Student: A lysine in a loop of the target, a DUF6088 family protein, is surrounded by acidic and nonpolar side chains from a 72-residue minibinder. What else makes up the interface?

Target: MGANSSYKAMYDIVEHAKEGTIFIPDDFTTCGTPDAVRSGLSRLCRNGKLCRFAKGIYYIPTYDKWDGTQREPSLDAIALKIAQRDNARVIPTGAYALNKLGLSTQSGGKE

Starting binder: MPVTIKIKNVYERTANGDRWFIVEAETPFGDMIAELKLPAEDDEEFTEEDLREFLRILLILIRIHVRQLQQQ

Structure prediction before any mutation:
Amino acid sequence: MGANSSYKAMYDIVEHAKEGTIFIPDDFTTCGTPDAVRSGLSRLCRNGKLCRFAKGIYYIPTYDKWDGTQREPSLDAIALKIAQRDNARVIPTGAYALNKLGLSTQSGGKE
Amino acid sequence: MPVTIKIKNVYERTANGDRWFIVEAETPFGDMIAELKLPAEDDEEFTEEDLREFLRILLILIRIHVRQLQQQ
């Protein structure tokens, strides 16, 4: 699949998403290789379809109607999005951490 | 009710070929580790600003988790 086909697939996903939707590269794994996805995200940013919050975290901009300033998603929304994609997690330590890691009497993933 | 979180350690580790940004924190419900998978490396390293944003994200996740435990 060529880079242009990957970009078109990514563009379609972003175009049908709501304003303020948060994206990470793992959202586009079906569109192409990691390099193609990275290039497509850069192109979407140049075209104004996405804004880069930080390396690897992007969003569809929304604009304040009154003053035209761009509104960023909240850190809460970004954190929940990344956790939903298993790119972030919280692991308690101690006895609880041992249970979650499967280091005691349970195999990992039983929870 | 306010959630008090004390950062104990911040570091990176590699697991199964992935790089993870790690925060260890003390919370009212015990110590916790929050992990963020760093995006695949290309020709750019992470800036200090990227790492600060990653830290903020992980602290938010810990706060969310603690709030859920408080509501049990």

Tutor: That lysine is K55. The binder's third strand also pairs with the target backbone from N87 to T93, and its helix lies against the target helix around A79. All structures and outcomes here are computed, with nothing measured in a lab. Each candidate is compared with its parent, the best design so far.

Student: Does Q to M at binder position 70 impair binding?

Tutor: No, predicted binding is about the same, so the parent stays. Neither side chain makes lasting contact with the target from this helix position.

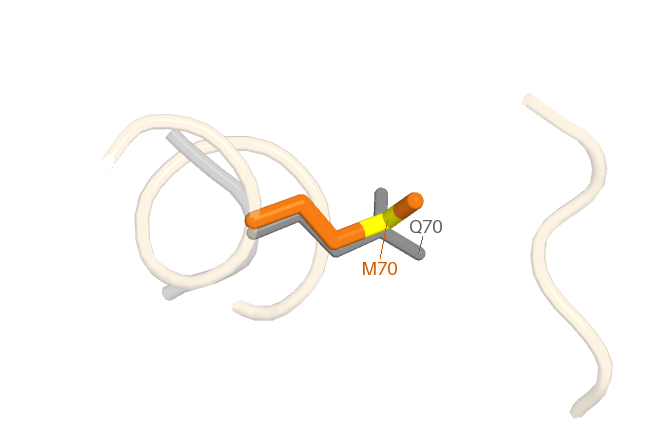
Q to M at position 70, old side chain gray and new orange; target residues, otherwise blue, are too distant to appear. These views use one predicted model apiece and draw its polar contacts as dashes; some don't hold up in repeat predictions, and the text doesn't count them.

Student: With W to Y at position 20, F to E at 46 and F to E at 54, is binding tighter or looser?

Tutor: Looser, by prediction, and no reliable pose emerges. In the parent, strand residue W20 grazes target D86 and N87, loop residue F46 rests on target K55, and helix residue F54 brushes that same target loop. Trading rings for charges may remove useful nonpolar cover, but no substitution is isolated.

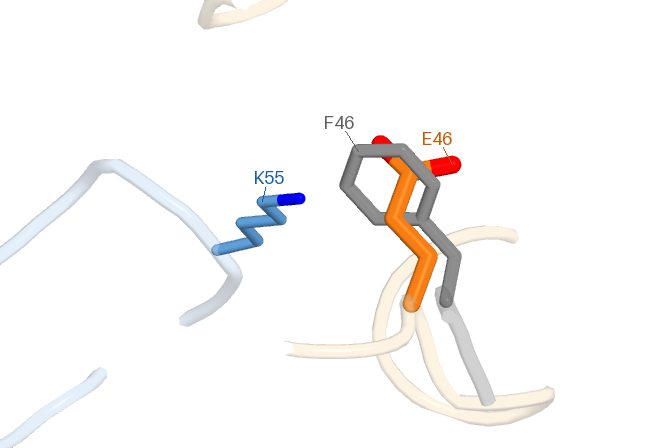
F to E at position 46, with target K55.

Student: Consider I to L at position 33. Does it raise, lower or preserve binding?

Tutor: It preserves predicted binding, and the parent stays. This strand residue shifts its packing from target T93 to I91, while its backbone hydrogen bond to I91 persists, which may be what matters.

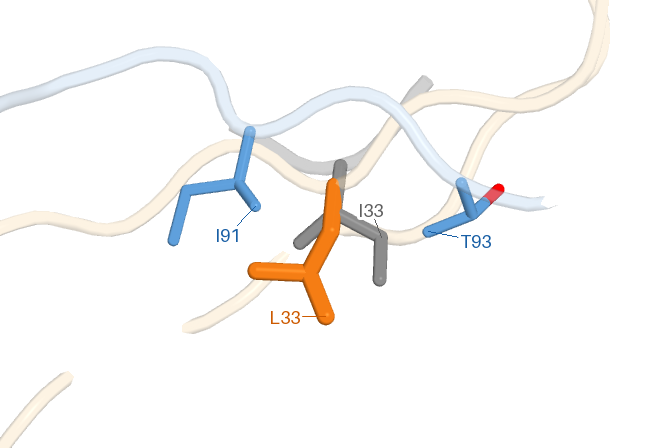
I to L at position 33, with target I91 and T93.

Student: What do A to V at position 34, E to Y at 44 and E to A at 53 do to engagement?

Tutor: It is predicted to be far weaker, and the binder cannot be placed with confidence. The parent's A34 skims target R89 and V90, E44 makes a backbone hydrogen bond to target K55, and E53 lies against target F53 and A54. Strand, loop and helix all change, so the cause is unresolved.

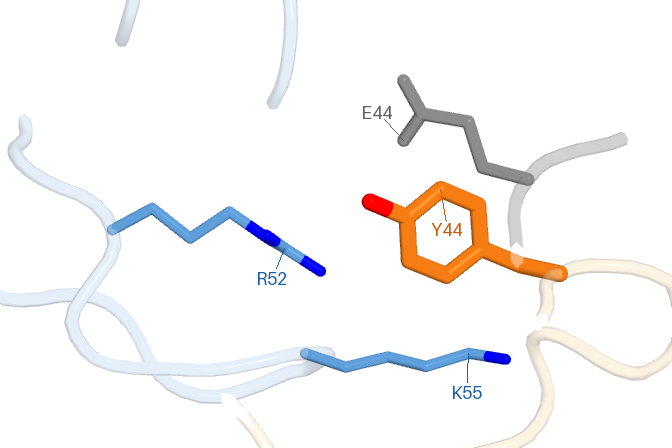
E to Y at position 44, with target R52 and K55.

Student: Would I to T at position 60 make binding worse or better?

Tutor: Better, as modelled, and this becomes the parent. Both side chains sit between the helices, against target L75, D76 and A79, so the contacts do not explain the gain. Perhaps a smaller, polar residue is a better neighbor for charged D76.

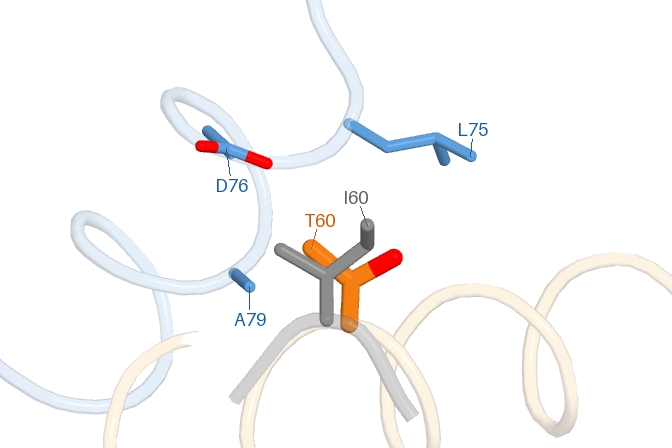
I to T at position 60, with target L75, D76 and A79.

Student: Do A to E at position 34, K to T at 37 and E to L at 53 reduce the binder's hold?

Tutor: Yes, the predicted hold falls sharply, and the pose shifts. E34 loses alanine's light contact with the target strand. T37 hydrogen-bonds to target R85 and D86 instead of pairing with N87, and L53 keeps target F53 but loses A54. Binder D31 also releases target T93, suggesting that the new bonds cannot repay disrupted strand pairing.

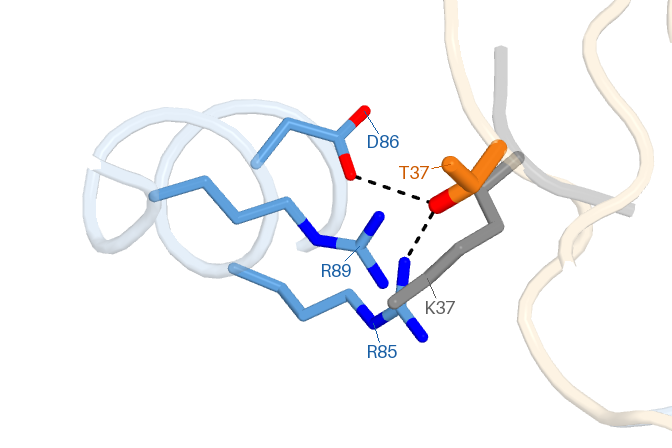
K to T at position 37, with the old binder laid onto the new pose beside target R85, D86 and R89.

Student: Do I to L at position 57 and L to A at 61 impair binding?

Tutor: Yes, severely in the prediction, with no dependable pose. In the parent's helix, I57 meets target I78, A79 and I82, while L61 spans from target A79 and A83 to the strand at A88 through V90. Reshaping one and shortening the other probably undermines a hydrophobic core.

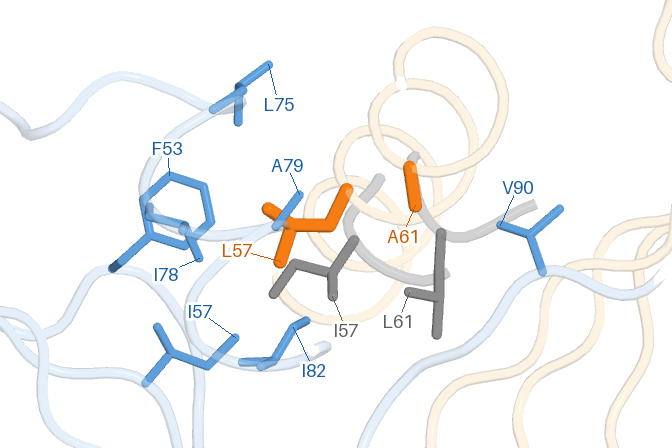
I to L at position 57 and L to A at 61, with target residues including I78, A79, I82 and V90.

Student: With F to Y at position 54 and Q to A at 71, is the candidate tighter or looser than its parent?

Tutor: Tighter, as computed, and both substitutions carry forward. Where F54 only brushed the target, Y54 hydrogen-bonds to the K55 backbone and leans on target I57. Binder H65 and L69 also reach target Y96. Position 71 has no stable contact either way, so the added hydroxyl is a plausible cause, though it is not isolated.

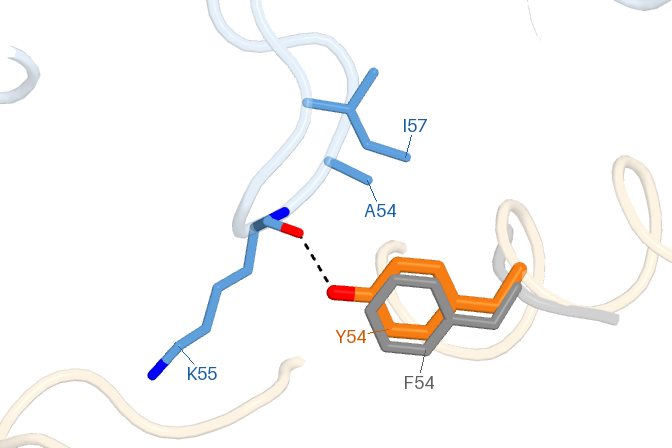
F to Y at position 54, with target A54, K55 and I57.

Student: Consider A to V at position 34 with E to D at 41. Is binding raised, lowered or preserved?

Tutor: Predicted binding is lowered. V34 presses on target V90, which alanine only skimmed, and loop residue 41 moves its faint contact from target R38 to K55. Binder L61 loses target A88, and H65 loses its bond to target Y96. Extra bulk on the strand might displace the helix.

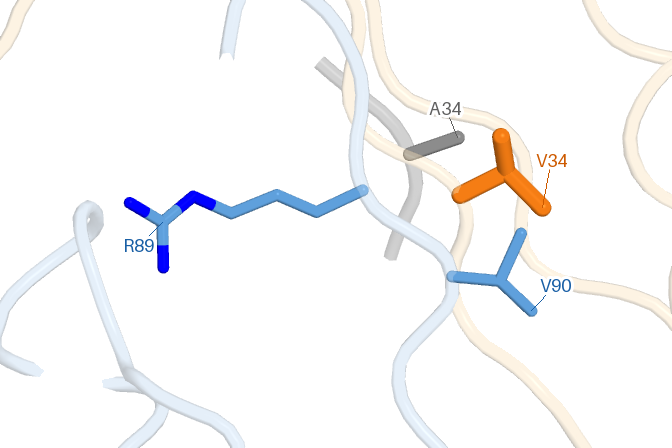
A to V at position 34, with target R89 and V90.

Student: Predict how L to Q at position 36 and E to Y at 44 affect engagement.

Tutor: Weaker engagement is expected. Q36 keeps target A88 and adds I82, but places a polar amide among nonpolar groups. Y44 retains the backbone bond to target K55 while losing glutamate's packing there and its salt bridge to target R52. Either change could be costly.

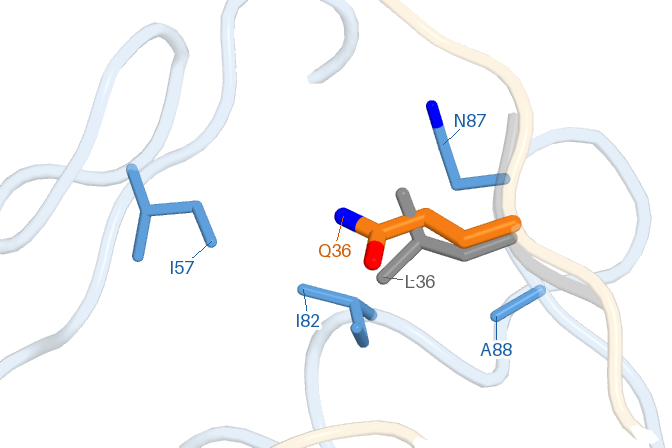
L to Q at position 36, with target I57, I82, N87 and A88.

Student: Would L to H at position 36, A to S at 40 and E to R at 44 be worse or better?

Tutor: Worse for predicted binding. H36 adds contact with target I82 and a hydrogen bond to the N87 backbone, and S40 turns a light touch on target R38 into a backbone bond. But R44 loses the bridge to target R52 and scarcely reaches K55. A positive charge probably suits this basic patch poorly.

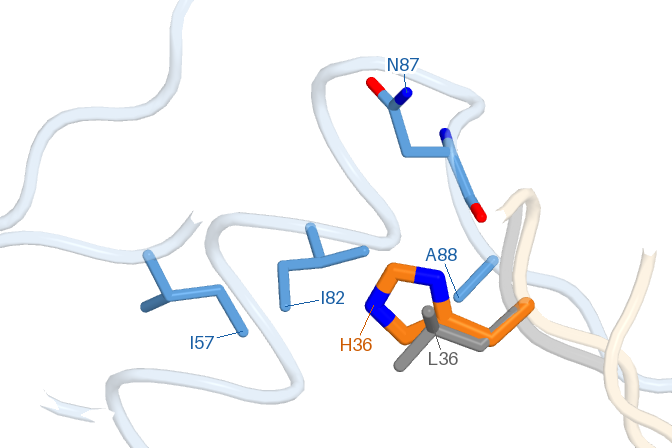
L to H at position 36, with target I57, I82, N87 and A88.

Student: Do M to F at position 32, E to D at 41 and E to N at 53 reduce the hold?

Tutor: No, the modelled hold becomes firmer, making this the parent. F32 extends the strand's coverage from target V90 to P92, a good surface for an aromatic ring. N53 stays against target F53, giving up A54 but hydrogen-bonding to the F53 backbone. D41 loses a faint contact with target R38. The credit belongs to the set.

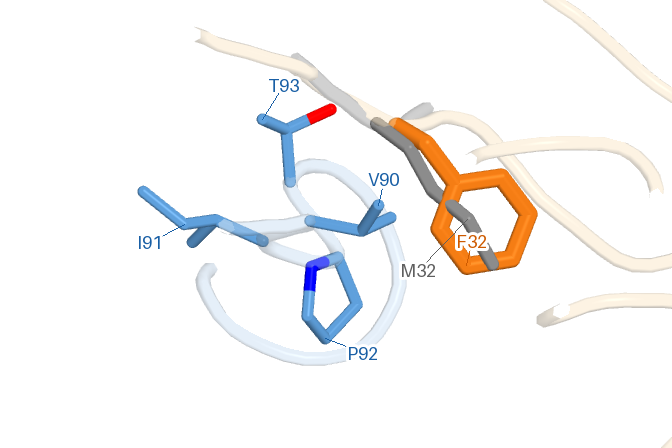
M to F at position 32, with target V90, I91, P92 and T93.

Student: Do D to P at position 43 and I to R at 64 impair binding?

Tutor: Yes, predicted binding is impaired. Helix residue 64 keeps target L80 and exchanges packing against D76 for a salt bridge. Position 43 grazes target R38 either way, but neighboring binder D42 loses its bridge to R38. A new ion pair need not bring a net gain.

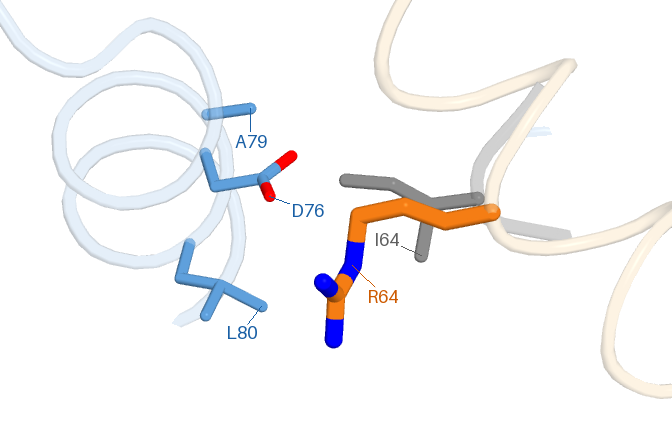
I to R at position 64, with target D76, A79 and L80.

Student: Is a candidate with N to L at position 53, I to A at 57 and T to N at 60 tighter or looser?

Tutor: Far looser, by prediction. L53 forfeits the hydrogen bond to target F53, and N60 bonds to target D76 but leaves A79. Binder A57 hardly reaches target I78 and A79, where isoleucine fitted closely, so a hollow in the core probably contributes.

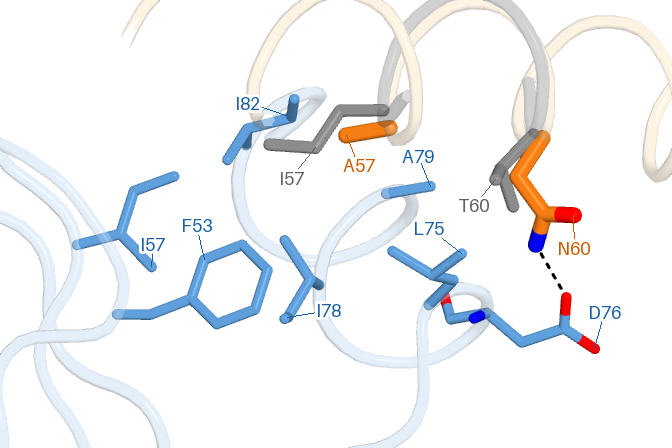
I to A at position 57 and T to N at 60, with target residues including F53, D76, I78 and A79.

Student: Consider D to P at position 43 with F to P at 46. Does binding rise, fall or hold?

Tutor: Computed binding holds, and the parent stays. P43 still grazes target R38, and P46 rests on target K55 as phenylalanine did. Binder D42 again loses its bridge to R38, here without an evident penalty, which points toward R64 as the earlier liability.

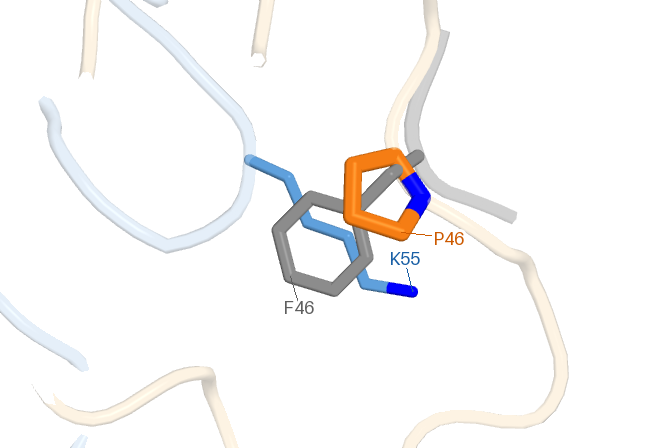
F to P at position 46, with target K55.

Student: What follows for engagement from F to W at position 32 and L to M at 61?

Tutor: No real change is expected, so the parent is kept. W32 adds target I91 and Y96 to V90 and P92, and M61 reaches beyond target A79 to I82 and A88. These nonpolar replacements seem tolerated, but their wider contact brings no gain.

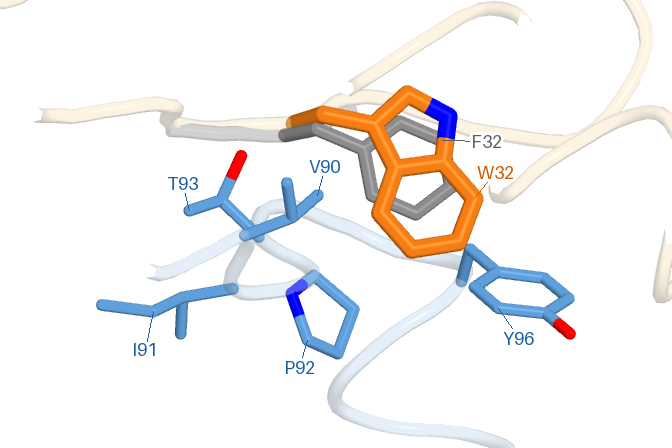
F to W at position 32, with target V90 through T93 and Y96.

Student: Do K to L at position 37 and L to F at 61 reduce the hold?

Tutor: Yes, the predicted hold is reduced. L37 keeps lysine's backbone pairing with target N87, and F61 spreads from target A79 to I82, A83 and A88, while binder L36 loses A88. The rigid ring may crowd the core, or the lost charge may matter; the contacts do not settle it.

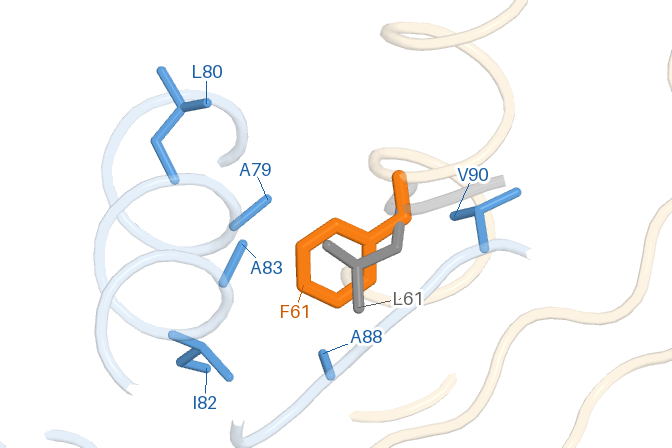
L to F at position 61, with target residues including A79, I82, A83 and A88.

Student: Which design is best overall?

Tutor: The current parent, predicted to bind far better than the start. It carries M to F at position 32, E to D at 41, E to N at 53, F to Y at 54, I to T at 60 and Q to A at 71.

Final binder: MPVTIKIKNVYERTANGDRWFIVEAETPFGDFIAELKLPADDDEEFTEEDLRNYLRILLTLIRIHVRQLQAQ

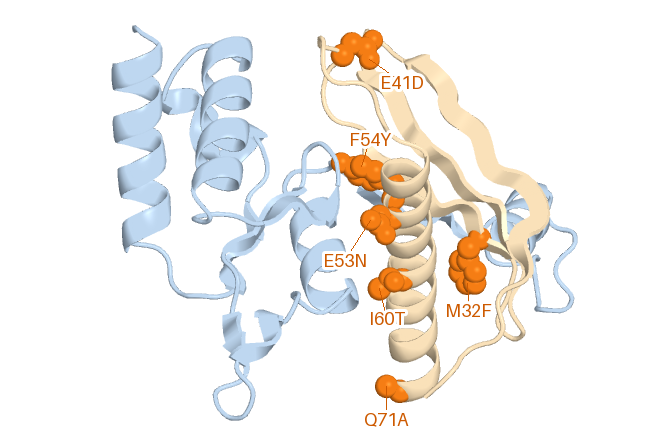
The final complex, target pale blue and binder pale orange, with side chains that differ from the start as orange spheres.

Student: What does this target want from a binder?

Tutor: The predictions favor a strand whose backbone at positions 31, 33, 35 and 37 pairs with target T93, I91, R89 and N87, with an aromatic at binder position 32, alanine at 34 and leucine at 36. On the binder helix, they favor substantial nonpolar, nonaromatic side chains at 57, 61 and 64. Threonine at 60, beside target D76, is the only gain traced to a single substitution.

Around target R38, R52 and K55, they favor acidic binder residues at 42, 44 and 50 and nonpolar cover at 46, with N53 and Y54 hydrogen-bonding to the target backbone. They disfavor candidates that enlarge 34, make 36 polar, remove the acid at 44, shrink 57 or 61 to alanine, or put arginine at 64, though each of those warnings comes from combined substitutions.